# Variants of a minibinder against a YceI-like protein

The target was the lipid/polyisoprenoid-binding YceI-like domain-containing protein from Pseudomonadota.

Target sequence: MKLPGYTMALLLLWANGAAAAVWTMDKTASRLEFVSSYQGQPAPGVFRDFATRLQFDPAQPARGTLEVDVTVTSVDMGSEDLHEGMRAPEWFDFARFPRAEFRSQQIHQVAPQRYEARGTLTIKGVQQQVTVPFAWSATGQTAVMAGELTLDRTRFGIGSGEWATPDPIGLDVKVKFKVTLRRGS

Starting binder sequence: SLSIEEKHQRTMRGLRRRIAEAKRRVAEEGTDESFRNLAKLQSFYKFNELMIEFAAKVEAEQQ

The two are predicted to dock like this:
């Protein structure tokens, strides 16, 4: 009994499956914002320097990977004295931890044009599992990944000791992002 | 309910008392720990001053 001719051809075709597209961030058209609070009043800021690397096919999200690197020392709340305070070991400890990162383990679709990236967020050397929801829209070679999530800063030791209560600095920090991406080759 | 300014002033009054006590402990003990504790409280005081100013600025911009 012989099967090599046409059976082998089918196996070779199987081996050439498509890979997820690579997307690179346009820094000038991307923004990472946060809103903390003081005595219940909103206290917004931005991170001026971050990078996003994405492998993603919206039809096959499970093959995708999302990696984000944030230079936390690029924080801007409009006050250099306030930024100097955030440098302290009780806060961000910039001397030891100048970067935060997110590394996805799974991306899945939750509704039309809406996805979640489950992964590890590392801030101040502390790792936490988080789910990052995002909307996806693409036209030609350009896409936008946008969303928001709320984080409890104390899960990362940001504001330790006496700062670890909701007064005067609230525990919840809303993170909002809009990342403009270009399809790579 | 207390206004943001009233809450802030309550916080600052408490911090002023704690800073005065920390200064006394530095004068009496002079340990590395006593100096670090004073420095932390002074940084916390300054941070609260900056945060109330920032919150007021954000509110004014939303008017």

Every structure and binding effect described here was predicted by computation, not measured.

## Trial 1: p.Lys40Gly

The p.Lys40Gly mutation ranked lower than the starting design, which remained the incumbent. Lys40, on the binder's second helix, had only grazed target Glu90, yet with glycine the binder could not be placed reliably. So marginal a contact hardly explained the result; glycine's flexibility may have destabilized the helix.

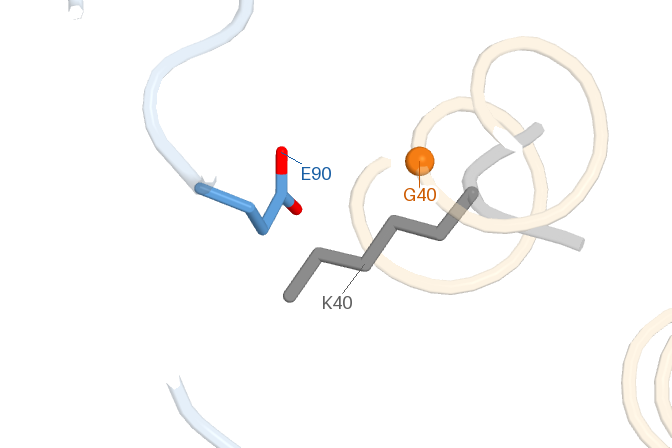
The p.Lys40Gly site beside target Glu90, with the old side chain gray, the new residue orange and the target blue. Only one of the repeated predictions is pictured each time, with dashes for its possible hydrogen bonds; some don't hold up in repeat predictions, and the text doesn't count them.

## Trial 2: p.Lys7Arg

With p.Lys7Arg, the design ranked about level with the incumbent, and lysine stayed. Both side chains lay against target Gln39 from the first helix. Arginine added a hydrogen bond to that loop residue's backbone, while binder Phe47 lost touch with target Trp91. Either long, positively charged residue seemed acceptable here.

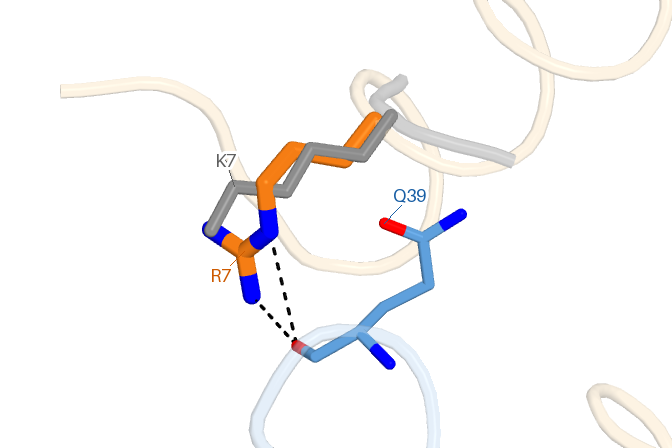
The p.Lys7Arg mutation beside target Gln39.

## Trial 3: p.Lys7Leu + p.Lys40His

The pair p.Lys7Leu + p.Lys40His ranked lower and was dropped. Binder Lys7 had rested on target Gln39 and binder Lys40 had brushed target Glu90, but the variant gave no dependable binding arrangement. Both mutations shortened a flexible side chain and removed most or all of its charge, and either could have been responsible.

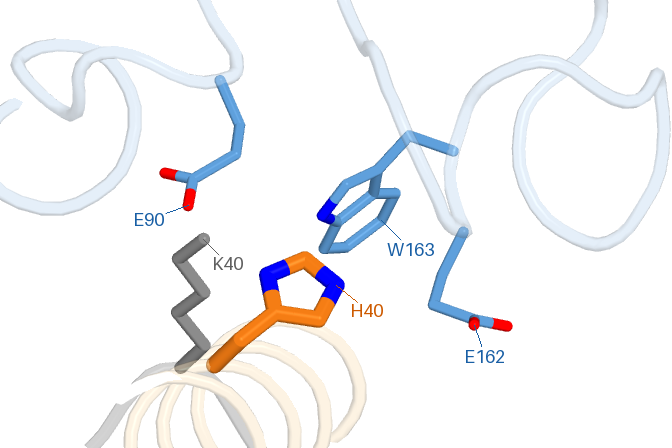
The p.Lys40His mutation with target Glu90, Glu162 and Trp163.

## Trial 4: p.Leu50Met + p.Met51Tyr

Combining p.Leu50Met + p.Met51Tyr gave a lower rank, so the incumbent stood. On the second helix, Leu50 had met target Asp81 and Leu82, while Met51 lay among target Tyr38, Leu82 and Ile169. The variant's position on the target was uncertain. A rigid tyrosine may not have fitted where methionine could bend, although its effect was not isolated.

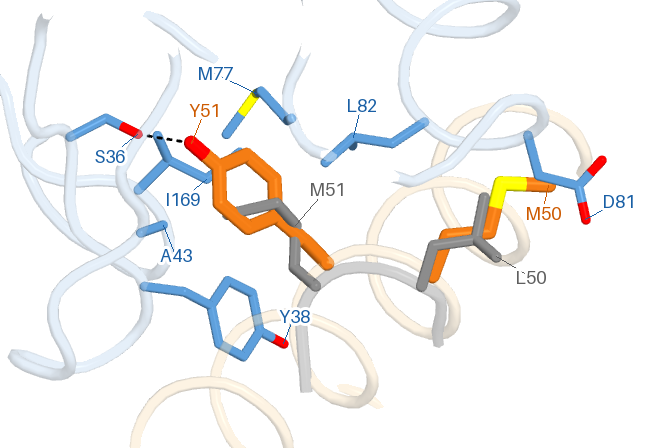
The p.Leu50Met + p.Met51Tyr mutations amid target Tyr38, Met77, Asp81, Leu82 and Ile169.

## Trial 5: p.Phe44Val + p.Met51Val

The p.Phe44Val + p.Met51Val variant ranked lower and was set aside. Phe44, on the binder's second helix, had contacted target Trp163 and Pro168, and binder Met51 had reached the hydrophobic patch around target Leu82. No convincing complex emerged with the valines. Their short reach or poor helix propensity could have mattered at either site.

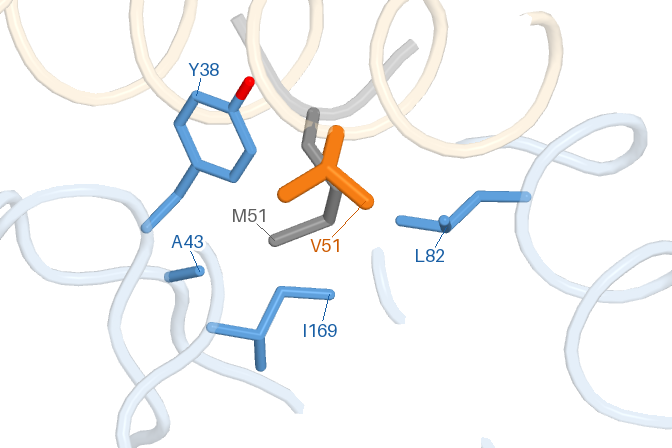
The p.Met51Val mutation with target Tyr38, Ala43, Leu82 and Ile169.

## Trial 6: p.Phe44Met

The p.Phe44Met mutation ranked far higher and gave a new incumbent. Methionine kept the contact with target Trp163 but exchanged target Pro168 for Glu162. Binder Lys40 also gained a salt bridge to that glutamate, while binder Phe47 lost contact with target Ile169. A slimmer, flexible hydrophobic side chain probably let the helix settle better against the target's Glu162–Trp163 loop.

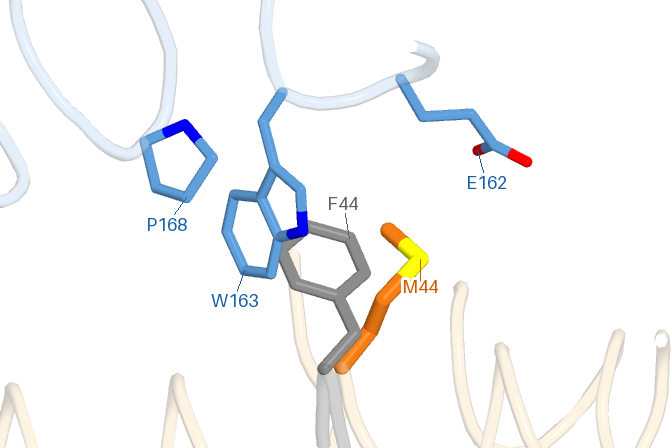
The p.Phe44Met mutation with target Glu162, Trp163 and Pro168.

## Trial 7: p.Ala55His

Adding p.Ala55His lowered the rank, and alanine was retained. Late in the second helix, Ala55 had sat against target Gln41 and made a backbone hydrogen bond to it. Histidine preserved the contact but not the bond, suggesting that its ring prevented an equally close approach.

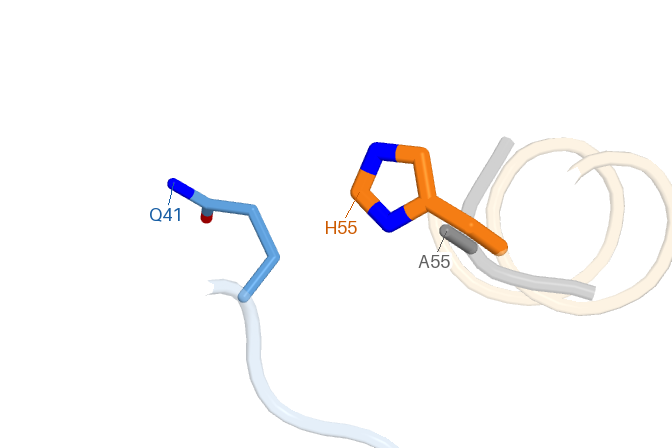
The p.Ala55His mutation beside target Gln41.

## Trial 8: p.Lys40Arg

The p.Lys40Arg mutation left the rank essentially unchanged and was not carried forward. Arginine reproduced lysine's salt bridge to target Glu162. Alongside the earlier glycine and histidine variants, this was consistent with a preference for a long, basic side chain.

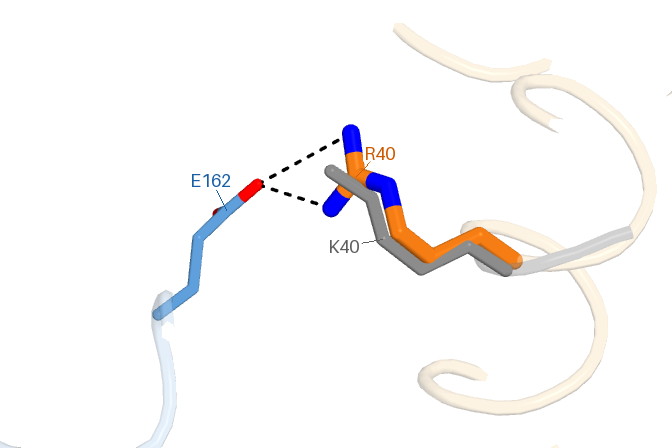
The p.Lys40Arg mutation beside target Glu162.

## Trial 9: p.Asn48Trp

With p.Asn48Trp, the design ranked far lower and was discarded. Asn48, on the second helix, had lain against target Tyr38 and hydrogen-bonded to it. Tryptophan left the binder without a well-defined placement, plausibly because its bulky indole crowded the middle of the interface.

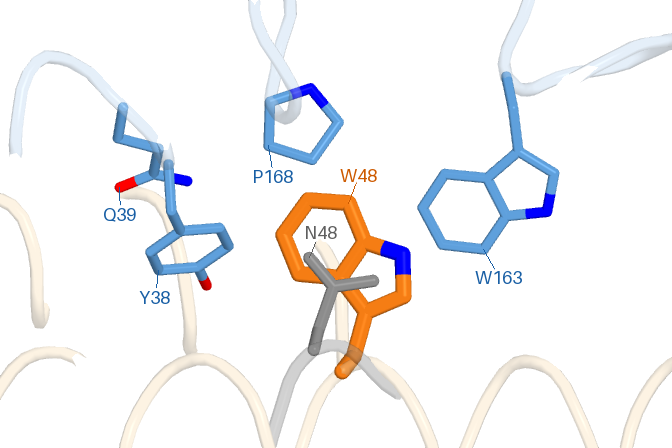
The p.Asn48Trp mutation with target Tyr38, Gln39, Trp163 and Pro168.

## Trial 10: p.Lys7Gln

The p.Lys7Gln variant ranked lower than the incumbent, which kept its lysine. By this stage, binder Lys7 both touched target Gln39 and made a backbone hydrogen bond to it; glutamine retained only the packing. Since arginine had been tolerated, length or positive charge may have helped position the first helix.

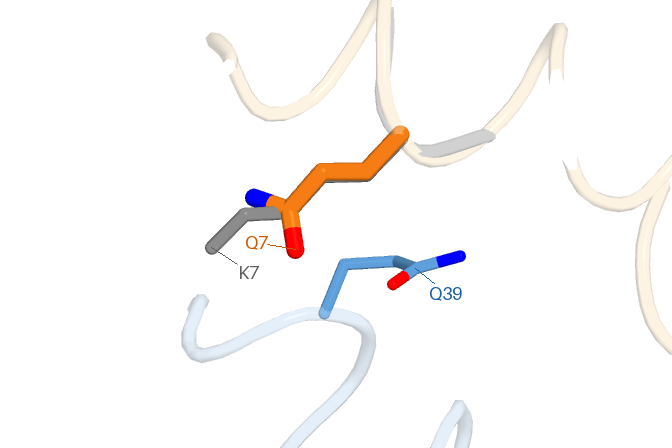
The p.Lys7Gln mutation beside target Gln39.

## Trial 11: p.Arg18Asn

Introducing p.Arg18Asn sent the design far lower in rank, so arginine stayed. From the first helix, Arg18 had formed a salt bridge with target Glu162, whereas asparagine made no persistent contact with the target. Short and neutral, it apparently could not replace an important electrostatic anchor.

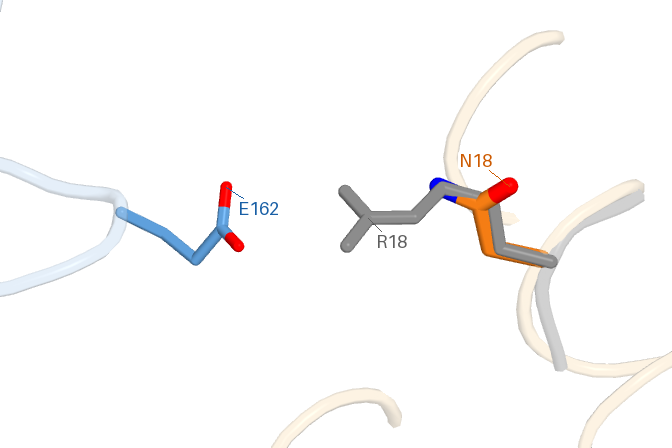
The p.Arg18Asn mutation with target Glu162.

## Trial 12: p.Phe47Arg

The p.Phe47Arg mutation ranked far lower and was rejected. Phe47 had projected from the second helix into a site lined by target Leu82, Gly85, Trp91 and Trp163. With arginine, no trustworthy binding mode was found. The likely cost was burying a charge among nonpolar groups that had suited an aromatic ring.

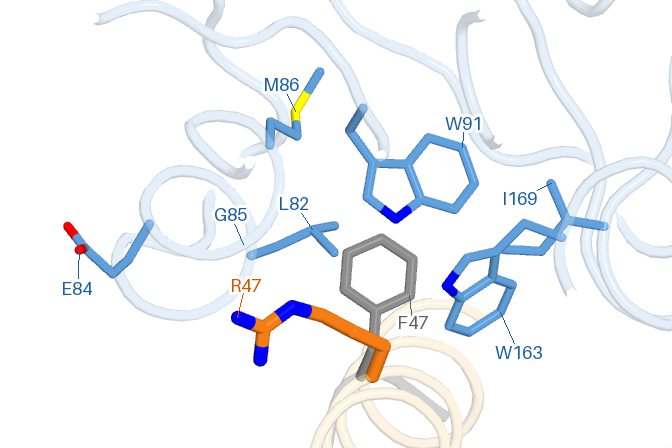
The p.Phe47Arg mutation amid target Leu82, Gly85, Met86, Trp91, Trp163 and Ile169.

## Trial 13: p.Phe54Val

The design carrying p.Phe54Val ranked higher and became the incumbent. Phe54, on the second helix, had touched target Ala43, Pro44, Met77 and Leu82; valine reached only Ala43. Elsewhere, however, binder Phe47 gained target Met86 and Ile169, and binder Asn48 gained target Trp163. Trimming the ring may have let the center of the helix seat more snugly.

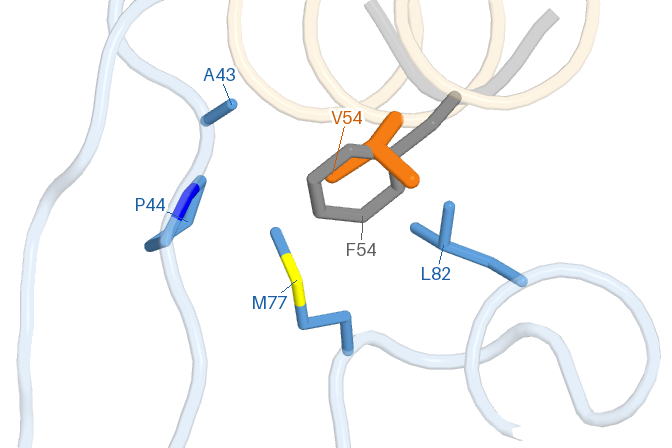
The p.Phe54Val mutation with target Ala43, Pro44, Met77 and Leu82.

## Trial 14: p.Asn48Phe

With p.Asn48Phe the rank was lower, and the incumbent held. Phenylalanine kept asparagine's contacts with target Tyr38 and Trp163 and added Pro168 and Ile169, but lacked the hydrogen bond to Tyr38.

Its neighbors changed partners too. Binder Lys40 moved its salt bridge from target Glu162 to Glu90, binder Met44 traded target Glu162 for Trp91, and binder Phe47 lost target Trp163. As with tryptophan, a large ring here seemed to disturb the surrounding fit.

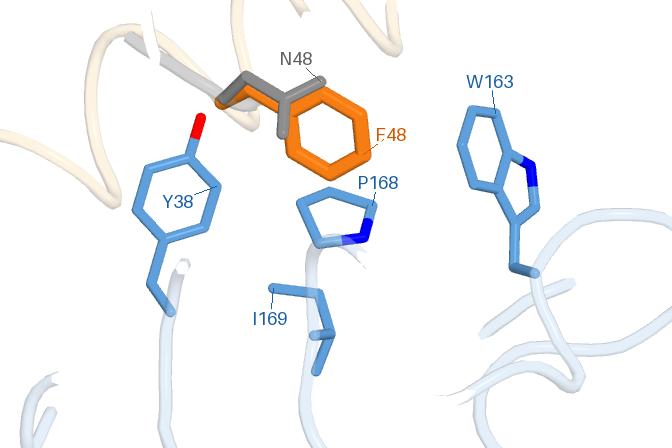
The p.Asn48Phe mutation with target Tyr38, Trp163, Pro168 and Ile169.

## Trial 15: p.Ile52Tyr + p.Glu59Gln

Together, p.Ile52Tyr + p.Glu59Gln ranked higher, and both second-helix mutations were kept. Binder Tyr52 leaned on target Tyr38 as isoleucine had, while Gln59, like the incumbent's glutamate, only skimmed target Gln41. Binder Asn48 lost its hydrogen bond to target Tyr38, suggesting that the bond was dispensable. The contacts did not explain the gain, which could have come from aromatic packing, removal of a negative charge, or both.

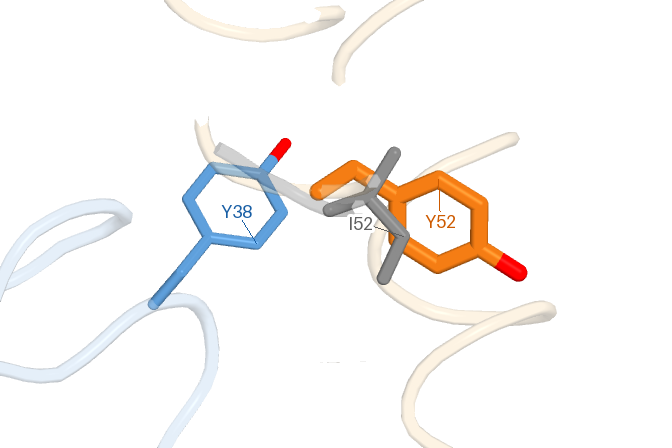
The p.Ile52Tyr mutation beside target Tyr38.

## The best design and what the predictions favored

The best design carried p.Phe44Met + p.Ile52Tyr + p.Phe54Val + p.Glu59Gln. It ranked far higher than the start, and its interface was predicted with confidence.

Final binder sequence: SLSIEEKHQRTMRGLRRRIAEAKRRVAEEGTDESFRNLAKLQSMYKFNELMYEVAAKVQAEQQ

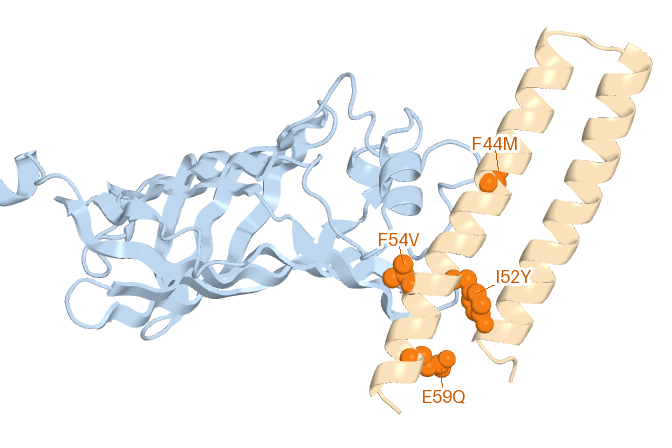
The whole final complex, with the target pale blue, the binder pale orange and side chains that differ from the start as orange spheres.

The predictions favored a hydrophobic center on the binder's second helix: an aromatic Phe47 among target Leu82, Trp91 and Trp163, and a flexible Met44 against target Glu162 and Trp163. Binder Leu50 and Met51 extended that surface over target Leu82, although neither was varied alone. Compact side chains were preferred at binder positions 48, 54 and 55, and Tyr52 and Gln59 were supported only as a pair.

Around this center, the predictions favored long, basic binder residues: Arg18 and a lysine or arginine at position 40 facing target Glu162, and a lysine or arginine at position 7 beside target Gln39. They argued against shortening or neutralizing those residues, burying a charge at binder position 47, or placing bulky rings at 48 and 55, even where a ring added local contacts.